Fitting a minibinder to a RimI-like acetylase

The site on this RimI-like enzyme from Gammaproteobacteria, annotated as a ribosomal protein S18 acetylase, posed a problem of mixed chemistry. Aromatic side chains lay among acidic and basic ones, across helices, loops and strands. A binder had to cover the greasy surfaces while finding partners for the polar groups it buried.

The target sequence was: MEYGLRQATEDDYEFCYDLTKQNMYDLFCRHWGGWVDSEFRKGFVIENIQILLVHGQRIGYFCCKVSEDSIYIDNLQIASRYQGRGIGGKILSDFLDRHRDTVIKLTTFVDNPAAKLYERLDFQVVEKNGPTIKMEKNLTRLCRAPTSNAGEH

The starting minibinder, of 71 residues, was: MEKEELKEALRKARVEQMRSGNNLADPSMTHKEFVKMLYEVGFISKEEYEELEKYSEEELKELMREVVNEN

The two are predicted to dock like this:
Amino acid sequence: MEYGLRQATEDDYEFCYDLTKQNMYDLFCRHWGGWVDSEFRKGFVIENIQILLVHGQRIGYFCCKVSEDSIYIDNLQIASRYQGRGIGGKILSDFLDRHRDTVIKLTTFVDNPAAKLYERLDFQVVEKNGPTIKMEKNLTRLCRAPTSNAGEH
Amino acid sequence: MEKEELKEALRKARVEQMRSGNNLADPSMTHKEFVKMLYEVGFISKEEYEELEKYSEEELKELMREVVNEN
Repeated sequence: MEYGLRQATEDDYEFCYDLTKQNMYDLFCRHWGGWVDSEFRKGFVIENIQILLVHGQRIGYFCCKVSEDSIYIDNLQIASRYQGRGIGGKILSDFLDRHRDTVIKLTTFVDNPAAKLYERLDFQVVEKNGPTIKMEKNLTRLCRAPTSNAGEH
Repeated sequence: MEKEELKEALRKARVEQMRSGNNLADPSMTHKEFVKMLYEVGFISKEEYEELEKYSEEELKELMREVVNEN
């Protein structure tokens, strides 16, 4: 499935908010006693967000934080009608290909099915904190040559 | 720990859960089980969890409503 990515602008705030609320509102009402609109704004850092597009329509967002020596994958929200189609894995794989020279970090639940995908993409578990694990994909720092793909297809 | 400190910790945990996209809570979880999960995933500290453990299920429900209503 082909998808596009673009940098978020402030015009995307309501889309990201509505998608996140659609995915999480019932949980917050059931376990937290309610939803507070302003709380999403506290975590919305536009510079960290890319919008996912399929056929020109916004279908999700991808959030990451760029540091000096690493990138932390924070969040990937996809509209329910596009979930379960492998698009999240394609987005992540393409992201890793674009950032081969940077250490990529994430945190996930040990029981999250996505953890097996991360391991196939060469993430390693570096820390466990109860039910959560921190994973990192380290760059191949010993590969010095830009054209060292001899024998690669 | 003061009740107001617990409420602030819960407000921060709410933001962290929303930001991270963590929606793994089972709809059948009690509030006691949910608070334990918040500790296990690192959204609240050990000290905060130990204080919340003292609350009954109904007291936790009310505390959550207070956090929402006083926001």

All structures and outcomes here came from computational prediction, and none from a laboratory measurement. Each trial was compared with the parent sequence, meaning the best design up to that point.

The first trial put valine in place of Phe34, in the binder's second helix, and was predicted to impair binding. Phenylalanine had rested against target His31 and Trp32, whereas valine reached only the histidine. Other binder residues moved against Trp32, but the short, branched side chain probably left it less well covered.

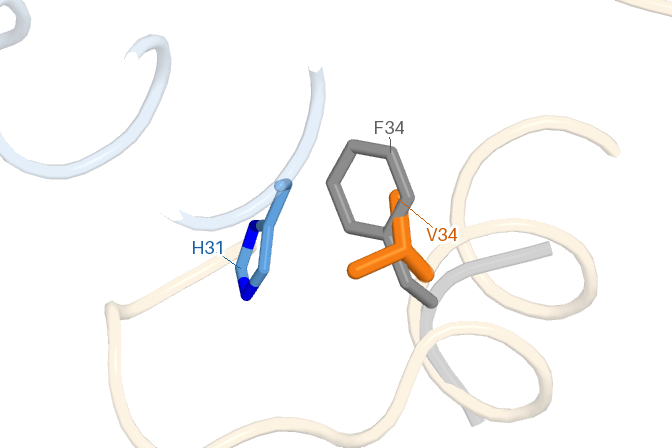
Valine in place of binder Phe34 near target His31, with the old binder laid onto the new pose; in close-ups the old side chain is gray, the new one orange and target residues blue. The close-ups each come from a single predicted structure, whose polar contacts are dashed; the text counts only contacts that most of the models share.

Glutamine in place of Leu10, with isoleucine in place of Val68, was expected to hurt badly. Leu10, in the first helix, had touched target Trp32, and Val68, in the fourth, had lain against target Gly34. The variant could not be placed reliably on the target, so neither mutation could be singled out.

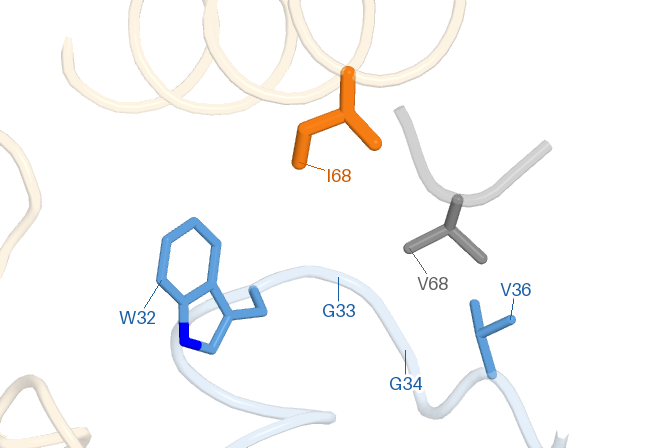
Isoleucine in place of binder Val68, laid onto the earlier pose, with target Trp32, Gly33, Gly34 and Val36.

With threonine in place of Val15, in the first helix, the predicted effect was negative. Threonine kept valine's contacts with target Glu39 and Lys42 and added a hydrogen bond to Glu39. However, binder Arg14 lost its bonds to the backbone of target Trp32 and Gly34, which may have outweighed the addition.

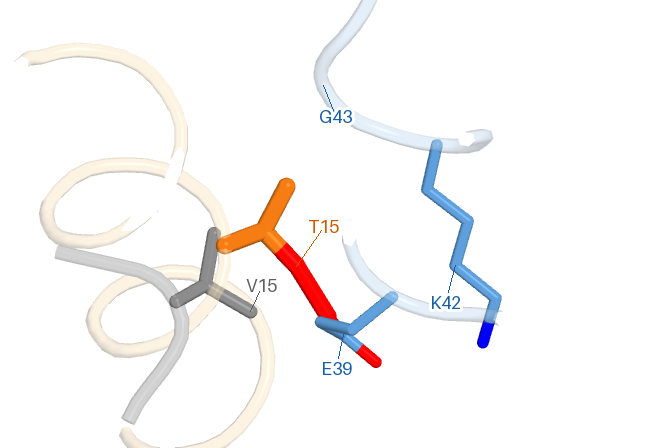
Threonine in place of binder Val15, with target Glu39, Lys42 and Gly43.

Threonine in place of Gly21, with valine in place of Leu38, brought a large predicted loss. Gly21, in a binder loop, had only grazed target Met24, Asn75 and Gln77, while Leu38, in the second helix, had leaned on target Trp32. No dependable complex emerged. A crowded loop and a less covered tryptophan were both possible causes.

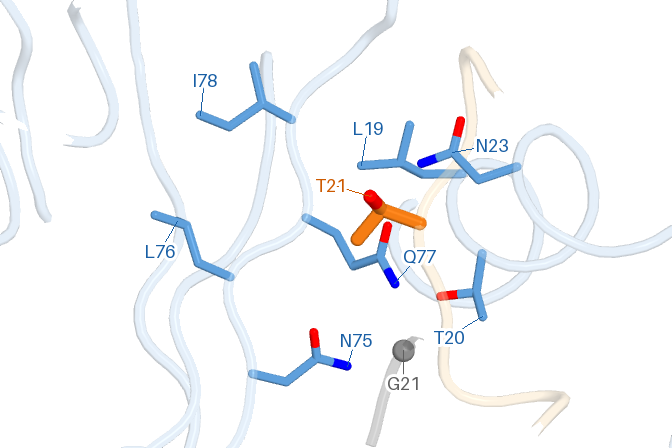
Threonine in place of binder Gly21, laid onto the earlier pose, with target residues including Thr20, Asn75 and Gln77.

Histidine in place of Arg19, in the first helix, was predicted to improve binding. Arginine had formed a salt bridge with target Asp74 and a backbone hydrogen bond to Asn75, but its positive charge sat near target Lys65. Histidine instead nestled against target Phe40 and Gly43 and hydrogen-bonded to their backbone. Binder Gly21 also gained a backbone bond to target Asp74. A compact, mostly neutral ring plausibly fitted this spot while escaping the repulsion. This variant became the parent sequence.

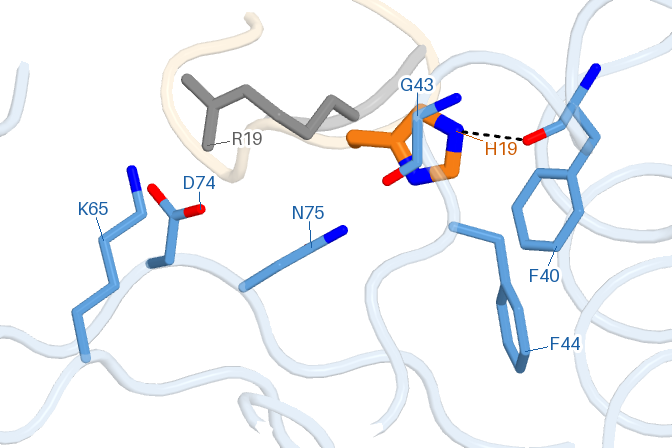
Histidine in place of binder Arg19, with target Phe40, Gly43, Phe44, Lys65, Asp74 and Asn75.

Alanine in place of Leu10 left predicted binding about the same, and was not kept. The methyl group hardly reached target Trp32, though binder Arg14 regained a hydrogen bond to that residue's backbone. Leucine's bulk appeared dispensable here.

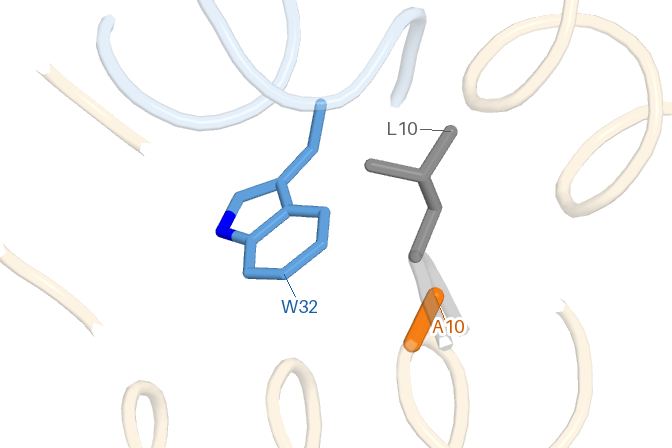
Alanine in place of binder Leu10, with target Trp32.

Leucine in place of Arg14, with alanine in place of Ser20, was computed to be strongly unfavorable. From the first helix, arginine had lain against target Phe28 and Trp32, hydrogen-bonded to the Gly34 backbone and formed a salt bridge with Glu39. Leucine kept only the Trp32 contact. The binder shifted, and loop position 20 moved from the fringe of target Asp74 and Asn75 onto Phe109. Losing arginine's network was the likelier cause, though it was not isolated.

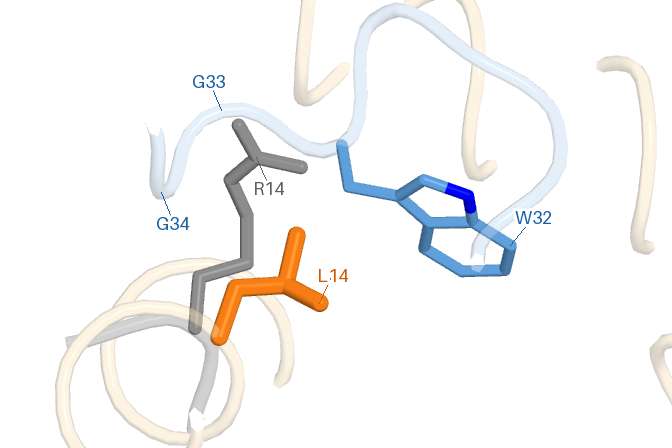
Leucine in place of binder Arg14 near target Trp32, Gly33 and Gly34, with the old binder laid onto the new pose.

Asparagine in place of Arg14, with glutamine in place of Gly21, was predicted to impair binding severely. Asparagine, polar but short and uncharged, likewise touched only target Trp32. Glutamine gave up glycine's backbone bond to target Asp74. Either loss could have contributed.

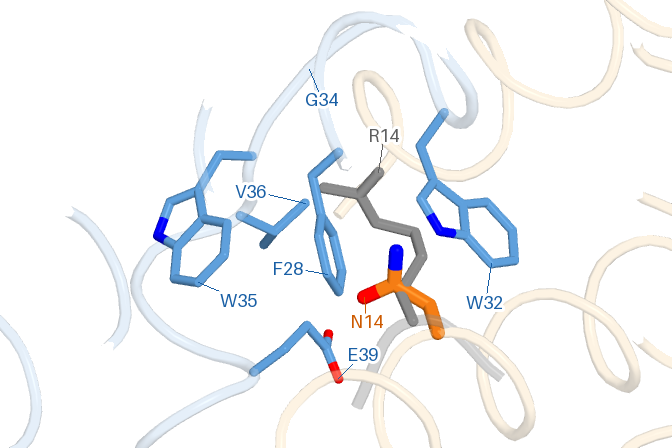
Asparagine in place of binder Arg14, with target residues including Phe28, Trp32, Gly34 and Glu39.

For lysine in place of Phe34, the predicted effect was neutral, and the parent sequence stayed. Lysine preserved contact with target His31 and Trp32 and added a hydrogen bond to the His31 backbone. Its long run of methylene groups could apparently stand in for a ring, suggesting that reach mattered more than aromaticity.

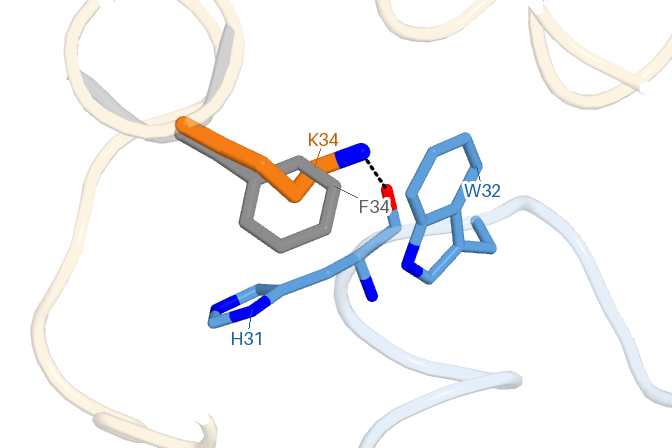
Lysine in place of binder Phe34 near target His31 and Trp32, with the old binder laid onto the new pose.

A large predicted loss followed from valine in place of Pro27, in the binder's loop. Proline had pressed against target Arg30 and made a backbone hydrogen bond to it, while valine scarcely met it. Binder Asn22 and Ala25 also lost their contacts with target Thr107 and Leu27, respectively. Proline restricts backbone rotation, so it may have held the whole loop in shape.

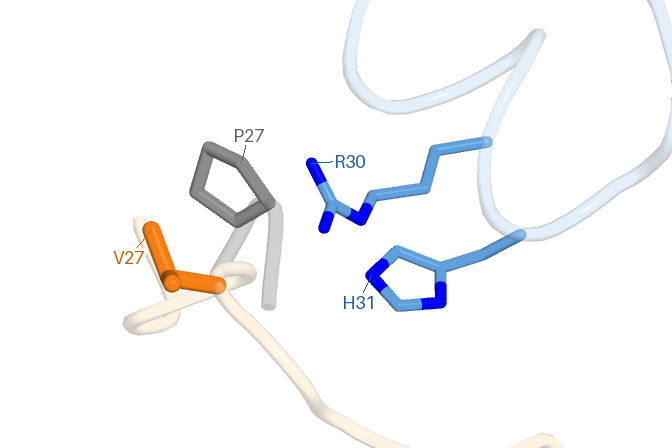
Valine in place of binder Pro27, with target Arg30 and His31.

Glycine in place of Arg14, with asparagine in place of Leu38, was expected to hurt greatly. The prediction settled on no trustworthy arrangement. Both original residues had touched target Trp32, and glycine tends to destabilize helices, so several explanations remained open.

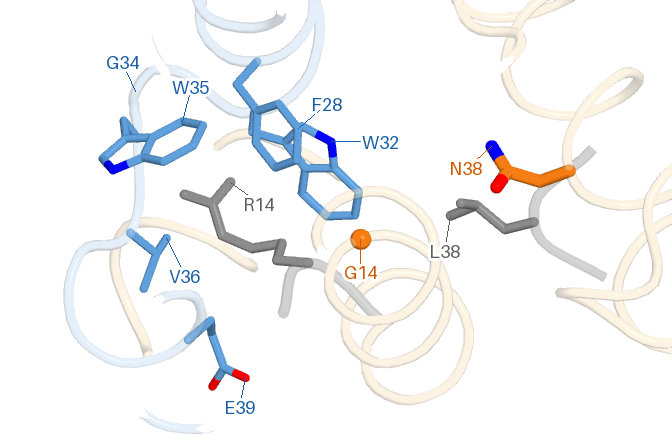
Glycine in place of binder Arg14 and asparagine in place of Leu38, with target residues including Phe28, Trp32 and Glu39.

Phenylalanine in place of Leu24 made no appreciable predicted difference and was not carried forward. Both side chains lay against target Phe109 from the binder's loop. Pairing two aromatic rings seemed to offer nothing beyond an ordinary hydrophobic contact.

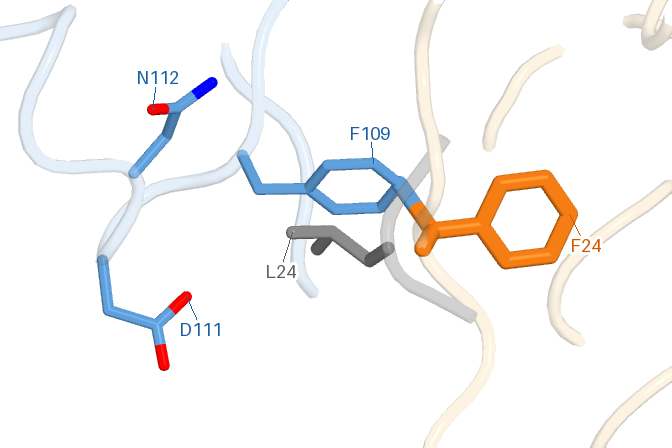
Phenylalanine in place of binder Leu24, with target Phe109, Asp111 and Asn112.

Tyrosine in place of His19 was computed to be highly unfavorable. It still touched target Phe40 and Gly43 and bonded to the Phe40 backbone, but the bond to Gly43 disappeared. So did the hydrogen bonds from binder Arg14 to target Gly34 and from binder Asn71 to target Glu39. The larger ring may have nudged the binder out of register.

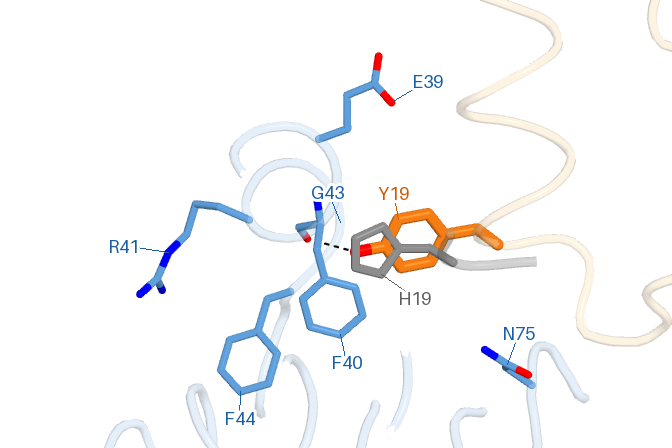
Tyrosine in place of binder His19, with target residues including Glu39, Phe40, Gly43 and Phe44.

Arginine in place of His19, with threonine in place of the binder's His31, gave a predicted loss. Arginine recovered the salt bridge with target Asp74, along with the proximity to Lys65, and gave up the backbone bonds to Phe40 and Gly43. Position 31, in the second helix, only skimmed the target either way. The result agreed with the earlier comparison at position 19, although threonine's share was unknown.

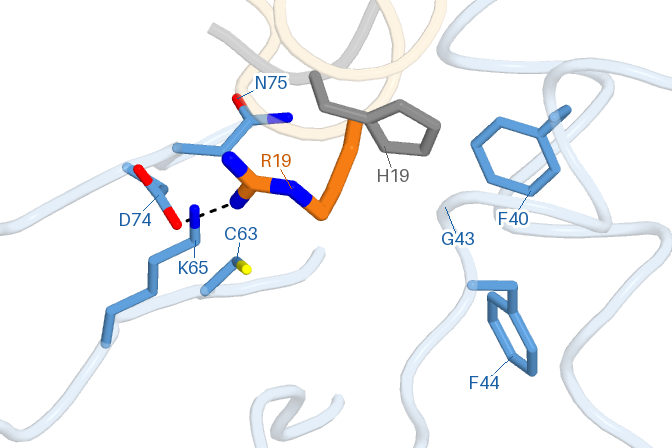
Arginine in place of binder His19, with target residues including Phe40, Gly43, Lys65 and Asp74.

With isoleucine in place of Arg14 and tyrosine in place of Leu24, the predicted effect was strongly negative. The binder found no well-defined position. Isoleucine could not supply arginine's salt bridge to target Glu39, and phenylalanine had been tolerated at position 24. Suspicion therefore fell on position 14, without clearing tyrosine's hydroxyl.

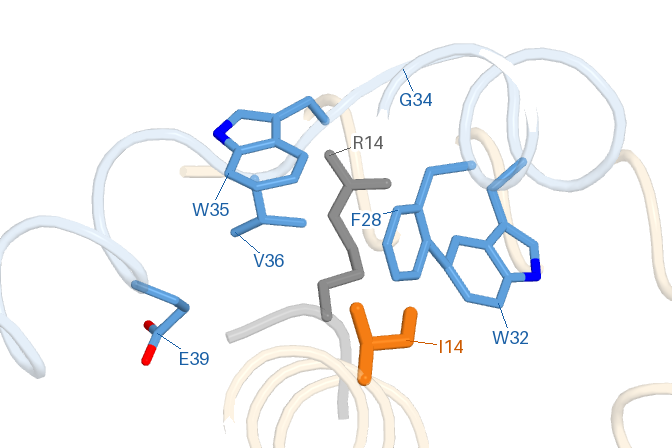
Isoleucine in place of binder Arg14, with target residues including Phe28, Trp32, Gly34 and Glu39.

Valine in place of Leu10, with leucine in place of Phe34, was expected to help. Valine still met target Trp32, and leucine still spanned target His31 and Trp32. Binder Gln17 now also rested on Trp32, and Arg14 bonded to its backbone. In the loop, binder Asn23 gained a backbone bond to target Thr108, while Gly21 lost its bond to Asp74 and Leu24 left Phe109. The smaller side chains perhaps let the helices settle better around the tryptophan, but neither could be credited alone. Both joined His19 in the parent sequence.

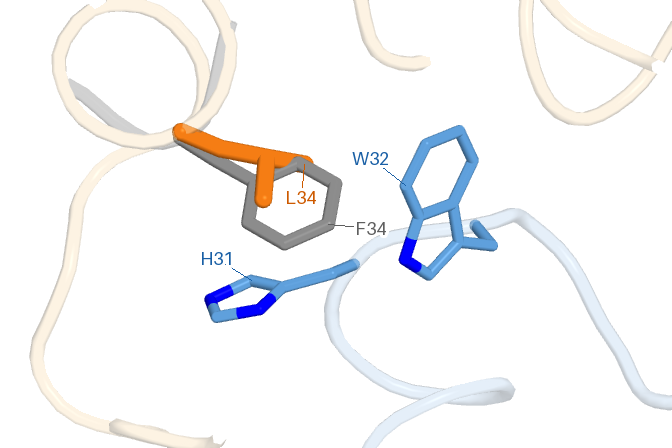
Leucine in place of binder Phe34 near target His31 and Trp32, with the old binder laid onto the new pose.

Alanine in place of Gly21, with glycine in place of Asp26, was predicted to impair binding sharply. Gly21 had been at the edge of target Met24, and binder Asp26 had contacted target Phe109. The variant's placement was too uncertain to interpret. Removing one glycine and adding another might have changed the loop's preferred shape.

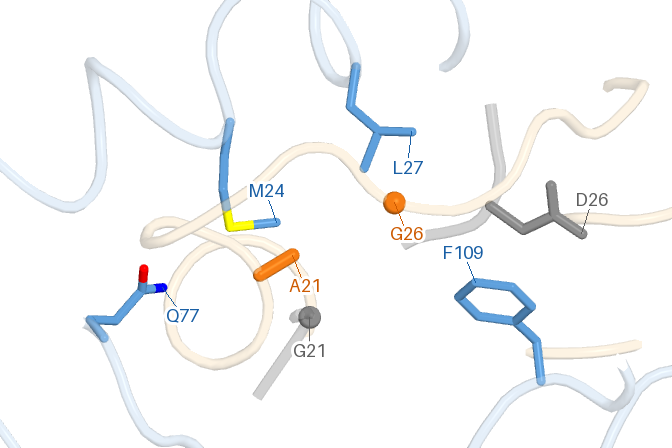
Alanine in place of binder Gly21 and glycine in place of Asp26, laid onto the earlier pose, with target Met24, Leu27, Gln77 and Phe109.

Alanine in place of Val15, with histidine in place of Pro27, produced a large predicted loss. Alanine did not maintain valine's contacts with target Glu39 and Lys42. Proline had by then been touching target Leu27; histidine did too, and also reached target Asp26 and hydrogen-bonded to Arg30. Yet binder Asn23 let go of target Thr108, and His19 of target Phe44. The new local contacts apparently did not repay the wider disturbance.

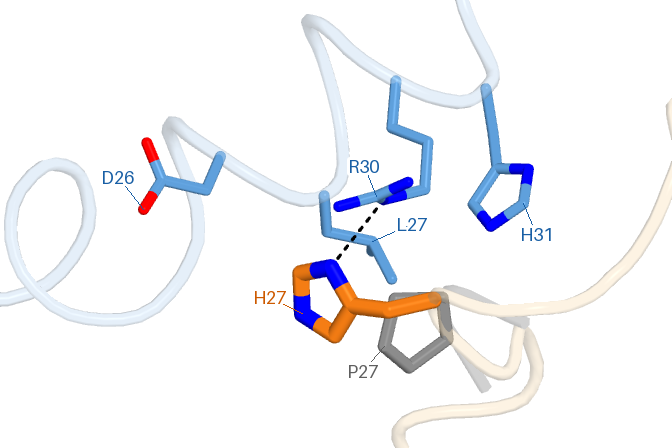
Histidine in place of binder Pro27 near target Asp26, Leu27, Arg30 and His31, with the old binder laid onto the new pose.

The best design overall carried Val10, His19 and Leu34. It was predicted to bind far better than the starting design, and its interface was modelled with confidence.

Its sequence was: MEKEELKEAVRKARVEQMHSGNNLADPSMTHKELVKMLYEVGFISKEEYEELEKYSEEELKELMREVVNEN

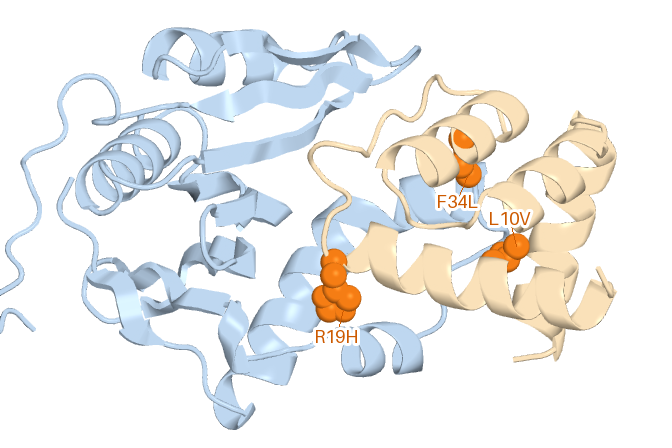
The final complex, with the target pale blue, the binder pale orange and side chains that differ from the start as orange spheres.

The predictions favored a largely hydrophobic collar around target Trp32, supplied by binder Val10, Ala13, Leu34, Leu38 and Met64, with Gln17 adding a hydrogen bond. Position 10 tolerated a small side chain, whereas position 34 seemed to need enough reach to meet both target His31 and Trp32. Along the first helix, the predictions favored arginine at 14 to pair with target Glu39, valine at 15 against Glu39 and Lys42, and a compact, hydrogen-bonding histidine at 19 beside Phe40 and Gly43. Binder Met18, never varied, covered target Phe28, Trp35 and Phe40. In the loop, the predictions favored proline at 27 and accepted leucine or phenylalanine at 24, while binder Asn23 ended up bonded to target Thr108, Phe109, Asn112 and Tyr118.

The predictions argued against valine at 34, threonine at 15, and either tyrosine or arginine at 19, the latter probably because of its charge near target Lys65. Every variant that replaced binder Arg14, Gly21 or Leu38 also fared much worse in prediction, although each carried a second mutation, so the case for keeping those residues was less direct.